# A nanobody against an acyl-CoA thioesterase from Planctomycetota

Target, the thioesterase: MTTTFITRRRVEFCETDLAGIVHFANFYRYMEQAEHEWFRSLGLKIHGTLPDGTVFGWPRVAASCSFRSPARYDDEIEVRVTVLRLTPRSLTTSYDFLLDKTVLATGEMKTAYCLIPIGGHLRSTDIPNEYAERLGEGTVQ

Starting binder, a nanobody (VHH) numbered sequentially along its chain: QVQLVESGGGLVQAEGSLRLSCLVSGDISNYVYLGWYRQAPGKQREFVARINNDGDASYADSVRGRFTISKDNSKKTLYLQMGSLQPEDTAVYYCRLIGRNGYWGQGTQVTVSS

Computed backbone of the complex, before any changes:
Amino acid sequence: MTTTFITRRRVEFCETDLAGIVHFANFYRYMEQAEHEWFRSLGLKIHGTLPDGTVFGWPRVAASCSFRSPARYDDEIEVRVTVLRLTPRSLTTSYDFLLDKTVLATGEMKTAYCLIPIGGHLRSTDIPNEYAERLGEGTVQ
Amino acid sequence: QVQLVESGGGLVQAEGSLRLSCLVSGDISNYVYLGWYRQAPGKQREFVARINNDGDASYADSVRGRFTISKDNSKKTLYLQMGSLQPEDTAVYYCRLIGRNGYWGQGTQVTVSS
Repeated sequence: MTTTFITRRRVEFCETDLAGIVHFANFYRYMEQAEHEWFRSLGLKIHGTLPDGTVFGWPRVAASCSFRSPARYDDEIEVRVTVLRLTPRSLTTSYDFLLDKTVLATGEMKTAYCLIPIGGHLRSTDIPNEYAERLGEGTVQ
Repeated sequence: QVQLVESGGGLVQAEGSLRLSCLVSGDISNYVYLGWYRQAPGKQREFVARINNDGDASYADSVRGRFTISKDNSKKTLYLQMGSLQPEDTAVYYCRLIGRNGYWGQGTQVTVSS
């Protein structure tokens, strides 16, 4: 069962370009913001330090976005987050950007669970059970 | 609606092997994981293993290398092959479907004697 999280954001003037529409790069920032809000809603941290001093995080490994209709200054965009795939070490999510039921854009982002031990190198590892369960169960309320 | 029915538990000697089965019925077209959990006397239920729809498996550190999770889609059955069993593996083992709605089986007892 794929889980959906919904959030909203208002387009700010500085996010628009010379043509008066949201510069495409800002949709990637919107995806990251939605992901962080989603993790917070599940009680999960995107980044932190384990008791042994090891740092963990969810670095991006791939991202894409397709644009259908423009977003403009002061639009309130609904962002829908959907889990597409959850492997032992990675998470793939999709992002639908809507204005009044019209899909403006669709995005996809892949992240991996990674550790940096003290004195060590960034490496992927298995997603902890708490993360896997909460991401798999998800909450849309 | 989904039902999960475990079988294959029992009494086994230390260092022995046992295979648990979980028959899954109902609409499971959109699950994220199928998994095994266990609860030893006086302890909280803990994660053992899980497998996603593509067959990618993950294990708790305590069972990695000794247990193997697998599934047979044609039989709608989840398996846990348990090897090198130790007394600390004694527990009630539960099958779980993880997704929007959580589903649990009723459990099957595994007892490992010394």

The site on the target combined a strand and loop from Val83 to Pro88, a loop and helix from Asp126 to Glu137, and the N-terminus. The binder's CDR1 lay against the target's Met1 and Leu86, its CDR2 beside Arg85 and Pro88, and its CDR3 along the helix. All structures and outcomes described here were computed, and none was measured.

## The margins of CDR2 and CDR3

The first variant, A57L, pushed predicted binding downward from that of the starting sequence, which served as the working design. The binder's Ala57, in CDR2, had only grazed the target's Pro88. With leucine the complex could not be modelled reliably, so any problem of bulk was an inference.

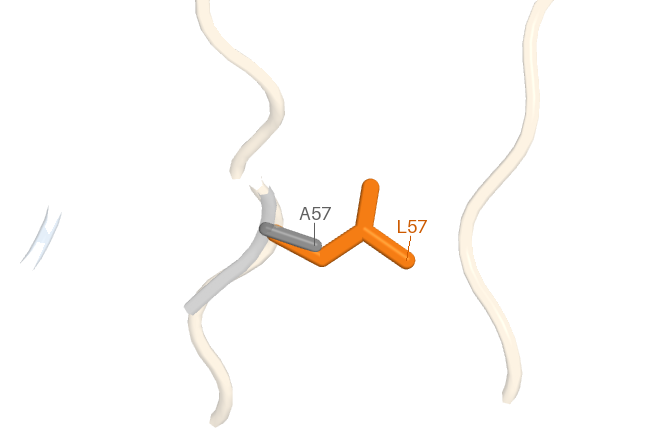
A57L, with no target residue near enough to draw; close-ups show old side chains in gray, new ones in orange and target residues in blue. Dashes in these pictures mark polar contacts in a single prediction; only those that persist from model to model count as bonds in the text.

G99Y appeared severely detrimental to predicted binding. Gly99 of CDR3 had lain just within reach of the target's Gly136 and Glu137, and the variant had no dependable binding mode. A ring may have crowded the helix, or the loop may have needed glycine's flexibility.

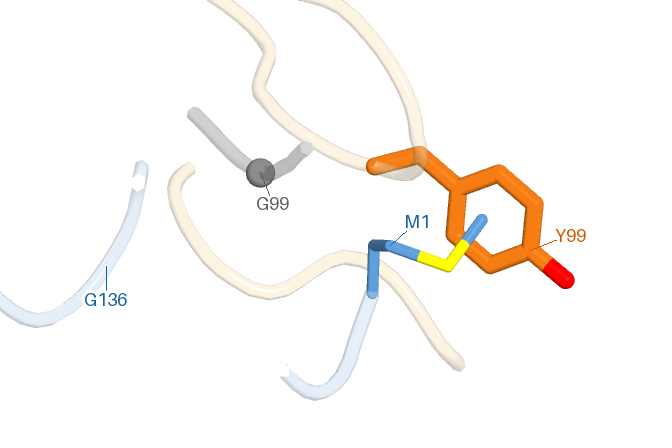
G99Y laid onto the earlier pose, with target Met1 and Gly136.

S58D was predicted to make the binder far inferior to the working design. Ser58 of CDR2 had brushed the target's Pro88 and Asp126. No convincing complex emerged, plausibly because the new carboxylate repelled that of Asp126.

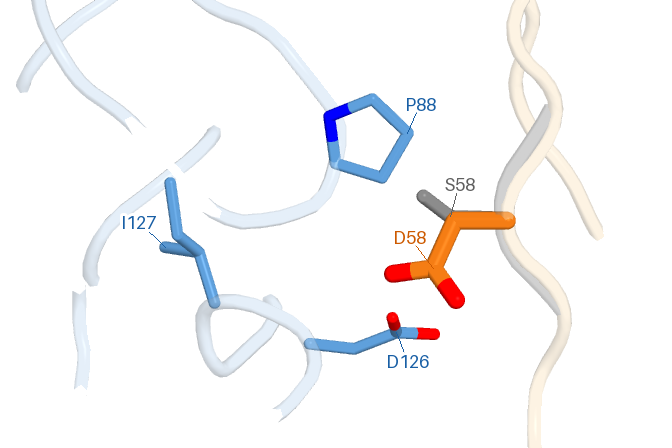
S58D laid onto the earlier pose, with target Pro88, Asp126 and Ile127.

## The Leu86 patch and the neighbouring helix

Following V32Y and Y33F together, both in CDR1, predicted affinity increased, and this variant became the working design. Val32 had touched the target's Leu86 and Gly136. Tyr32 kept both, reached Met1 and Val83, and hydrogen-bonded to the Val83 backbone. Phe33 stayed on Leu86 while exchanging Ala132 for Thr87.

Elsewhere, the binder's Tyr37 and Ser58 gained hydrogen bonds to the target's Asn129 and Asp126, respectively, and its Ile98 met Glu133. This variant alone could not divide the credit between the mutations.

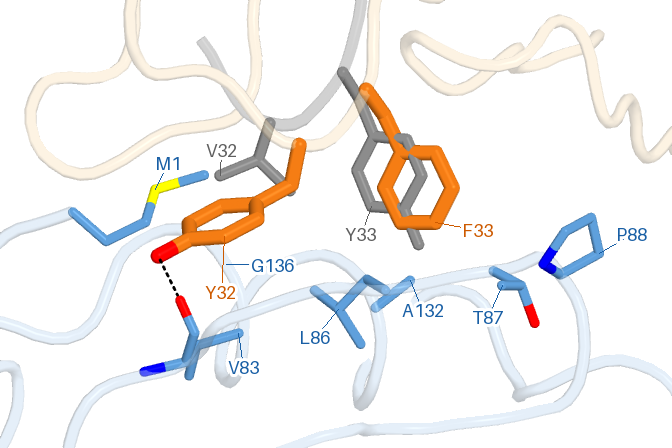
V32Y and Y33F, with target residues including Val83, Leu86, Thr87 and Gly136.

With D54Q and I98V, computed affinity was greatly diminished. Asp54 of CDR2 had formed a salt bridge with the target's Arg85, and Ile98 of CDR3 had rested against Glu133. Losing the charge or shortening the hydrophobic side chain could each explain why the variant found no reliable placement.

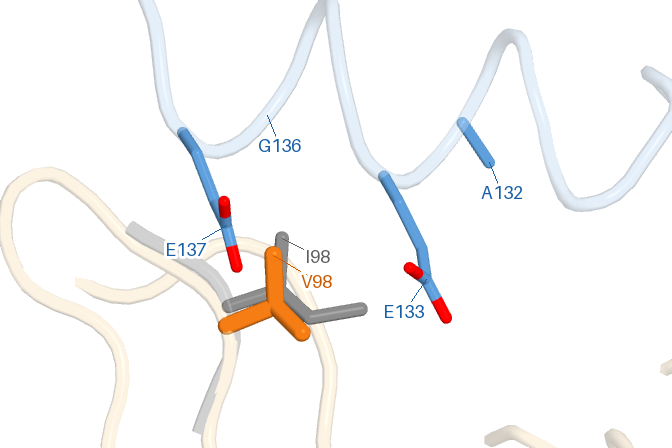
I98V, with target Ala132, Glu133, Gly136 and Glu137.

The pair R50Y and G102H drove predicted binding sharply downward. Arg50 of CDR2 had hydrogen-bonded to the backbone of the target's Ile127 and lain against Ala132, while Gly102 of CDR3 had skimmed Glu137. Tyrosine may have been unable to mimic arginine's flexible hydrogen-bond donor, but the complex was uncertain and neither mutation was isolated.

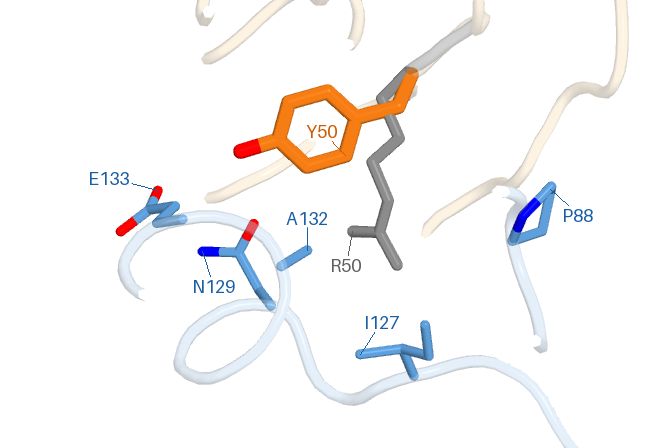
R50Y laid onto the earlier pose, with target residues including Ile127, Asn129 and Ala132.

Y32N with R100Y appeared highly detrimental to modelled binding. The binder lost both the Tyr32 ring on the Val83–Leu86 patch and Arg100 of CDR3, which had hydrogen-bonded to the target's Thr4 and touched Gly138. Either loss could have left it without a credible binding mode.

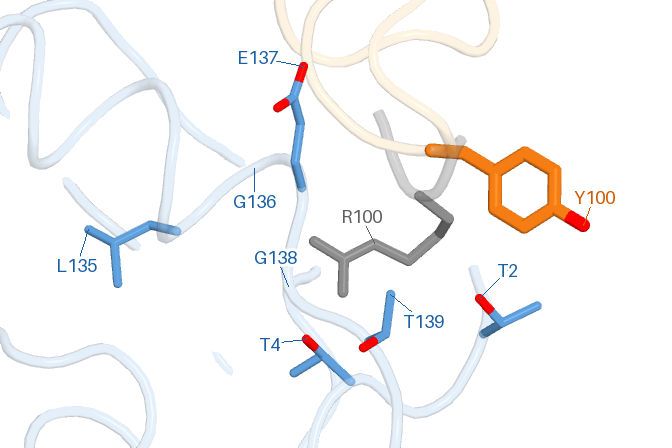
R100Y laid onto the earlier pose, with target residues including Thr4 and Gly138.

F33G and L97I together made the binder far inferior to the working design in the prediction. Phe33 had covered the target's Leu86 and Thr87, whereas glycine held no steady contact; neither did either residue at CDR3 position 97. Hydrogen bonds from the binder's Tyr32, Ser58 and Arg100 also disappeared. The missing ring was a likely cause, though not a separable one.

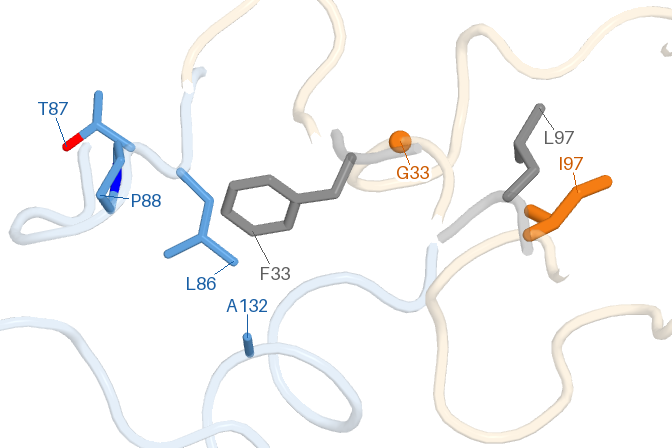
F33G and L97I, with target Leu86, Thr87, Pro88 and Ala132.

After N30D and I98G, expected affinity decreased steeply, and no trustworthy complex formed. Asn30 of CDR1 had made only glancing contact with the target's Met1, while glycine removed the side chain that had leaned on Glu133. Both substitutions of Ile98 had accompanied large losses, which suggested that its bulk mattered, but each came with another mutation.

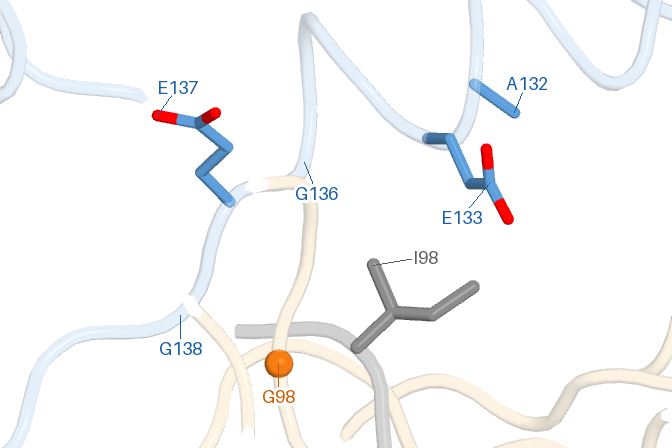
I98G, with target residues including Glu133, Gly136 and Glu137.

L97V alone left predicted affinity below that of the working design. Neither leucine nor valine touched the target steadily, yet the binder's Arg100 lost its hydrogen bond to Thr4. Leu97 may have supported the shape of CDR3 in a way that β-branched residues could not.

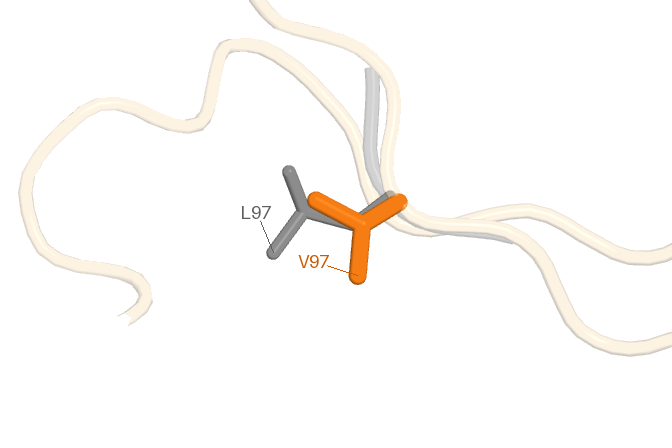
L97V, with no target residue near enough to draw.

## Around Arg85 and Pro88

A57R moved computed binding downward. Arginine, like alanine, merely grazed the target's Pro88, and the bond between the binder's Arg100 and the target's Thr4 was lost. The local contacts gave no clear explanation, though both larger residues tried here had fared worse than alanine.

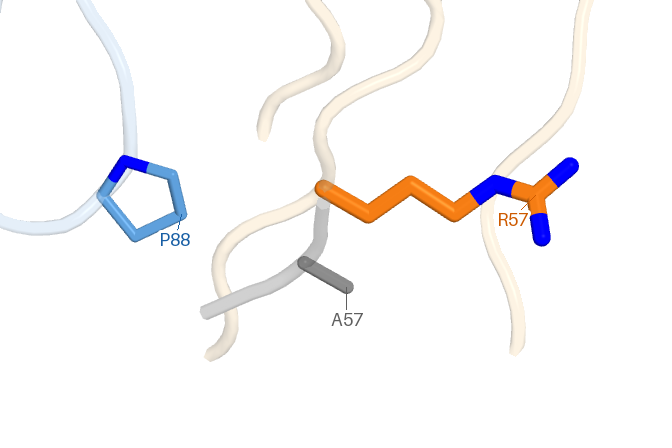
A57R, with target Pro88.

F33N appeared strongly detrimental to predicted binding, leaving no dependable complex. A small polar amide had replaced the ring against the target's Leu86 and Thr87. Together with the glycine variant, this implied that the patch needed a large nonpolar face opposite it.

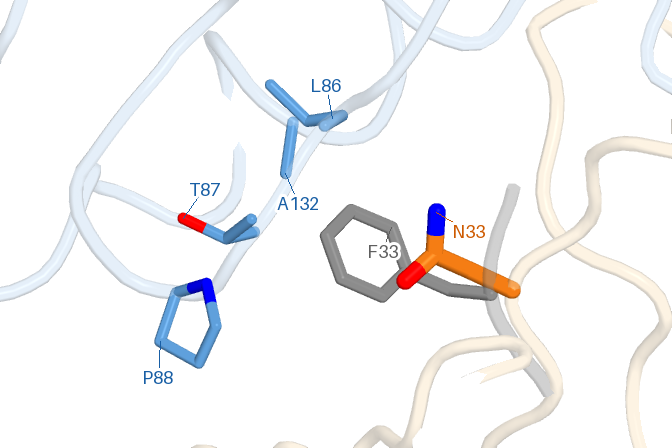
F33N, with target Leu86, Thr87, Pro88 and Ala132.

N52S was expected to make the binder inferior to the working design. Asn52 of CDR2 had hydrogen-bonded to the backbone of the target's Leu86; serine lay against Pro88 instead. The binder's Phe33 gained contact with Pro88 and Ala132, and its Ser58 settled against Asp126, but these additions apparently did not compensate, and Arg100 again lost its bond to Thr4.

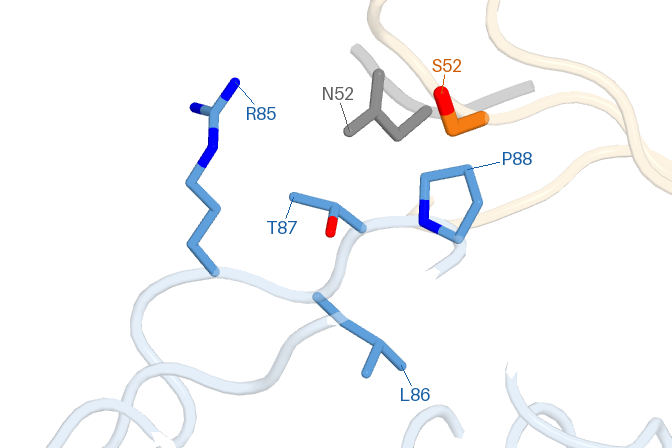
N52S, with target Arg85, Leu86, Thr87 and Pro88.

Following N52D, predicted affinity increased, and the mutation joined the working design. Aspartate also traded the Leu86 hydrogen bond for contact with the target's Pro88. The binder's Phe33 reached Pro88 too, while its Ile98 left Glu133. Since serine had made the same trade, the difference may have been negative charge near the target's Arg85, although Asp52 showed no salt bridge.

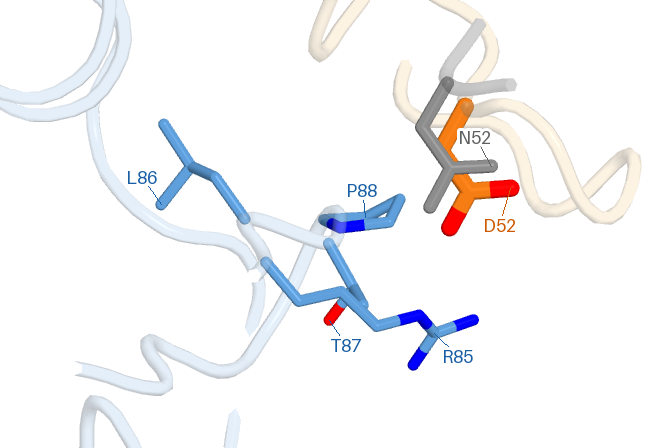
N52D, with target Arg85, Leu86, Thr87 and Pro88.

## CDR1 and the acidic face of the helix

With the reversion Y32V, modelled affinity was diminished. Valine still touched the target's Leu86 and Gly136 but lost Val83 and its backbone hydrogen bond, even as the binder's Phe33 reached Ala132 and its Ile98 regained Glu133. This isolated a contribution from Tyr32, probably through its greater reach and its hydroxyl.

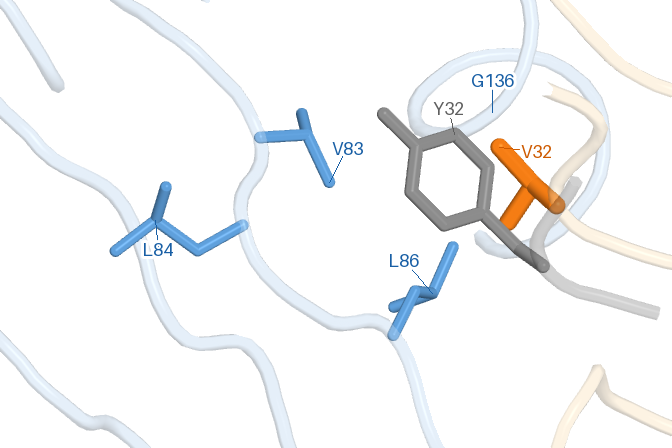
Y32V, with target Val83, Leu84, Leu86 and Gly136.

S29K pushed predicted binding upward and was carried into the working design. Neither serine nor lysine at this CDR1 position made steady contact with the target, so the contacts did not explain the gain.

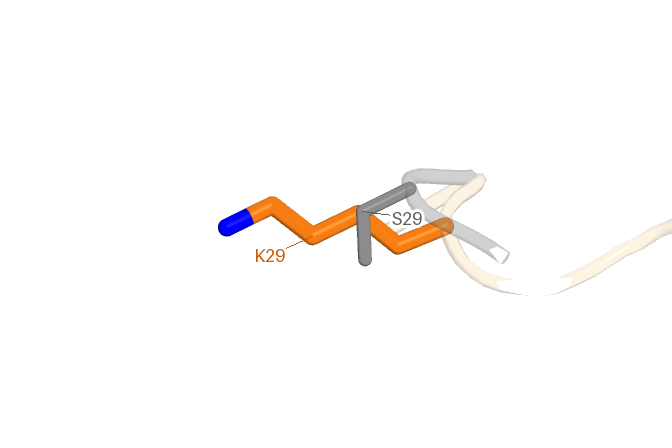
S29K, with no target residue near enough to draw.

R96Y appeared severely detrimental to computed binding. Arg96 of CDR3 had formed salt bridges with the target's Glu133 and Glu137. Neutral tyrosine could not balance these acids, which probably explained the lack of a reliable complex.

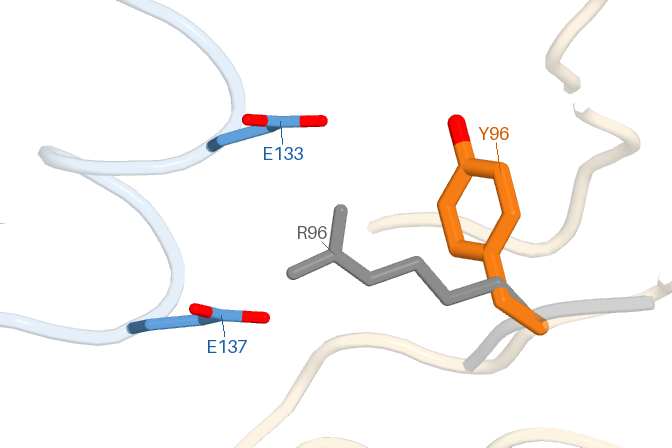
R96Y laid onto the earlier pose, with target Glu133 and Glu137.

N30I was predicted to leave the binder inferior to the working design. Isoleucine touched the target's Met1 just as asparagine had, so the added hydrophobicity brought no new partner, and the contacts did not account for the loss.

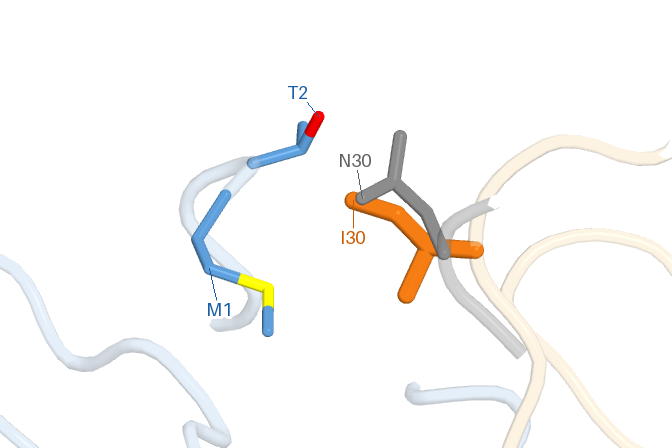
N30I, with target Met1 and Thr2.

## The whole interface

The best design carried S29K, V32Y, Y33F and N52D. It was predicted to bind far better than the starting sequence, with a confidently modelled interface.

Final sequence: QVQLVESGGGLVQAEGSLRLSCLVSGDIKNYYFLGWYRQAPGKQREFVARIDNDGDASYADSVRGRFTISKDNSKKTLYLQMGSLQPEDTAVYYCRLIGRNGYWGQGTQVTVSS

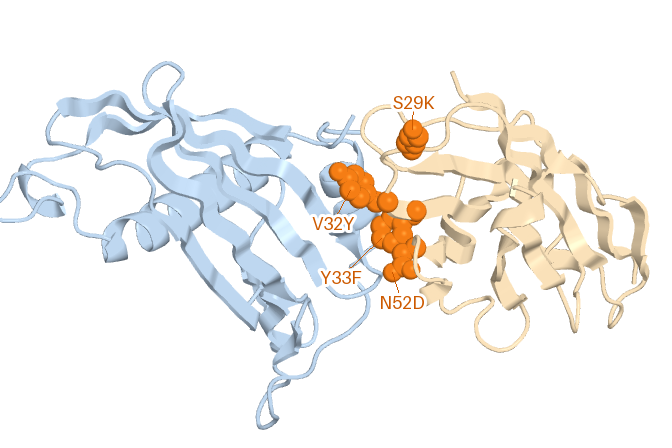
The final complex, with the target in pale blue, the binder in pale orange and side chains that differ from the start as orange spheres.

The predictions favored aromatic cover of the target's Val83–Pro88 stretch. Binder position 32 did best with tyrosine, which in the final model hydrogen-bonded to the backbones of Thr3 and Val83. Position 33 needed a ring over Leu86, though phenylalanine was never compared with tyrosine in isolation.

They also favored complementary charge around this core: the binder's Arg96 against the target's Glu133 and Glu137, and aspartate at position 52 near Arg85. The binder's Asp54 paired with Arg85 and its Arg64 with Asp126, while Tyr37, Phe47, Arg50 and Ile98 lined the helix and Arg100 met the N-terminus. None of those was tested singly. Lysine was preferred at position 29 for no evident reason.

The predictions argued against bulk at binder positions 57 and 99, an acid at 58 beside the target's Asp126, small residues at 32 and 33, serine at 52, isoleucine at 30, and replacing Arg96 with tyrosine or Leu97 with valine.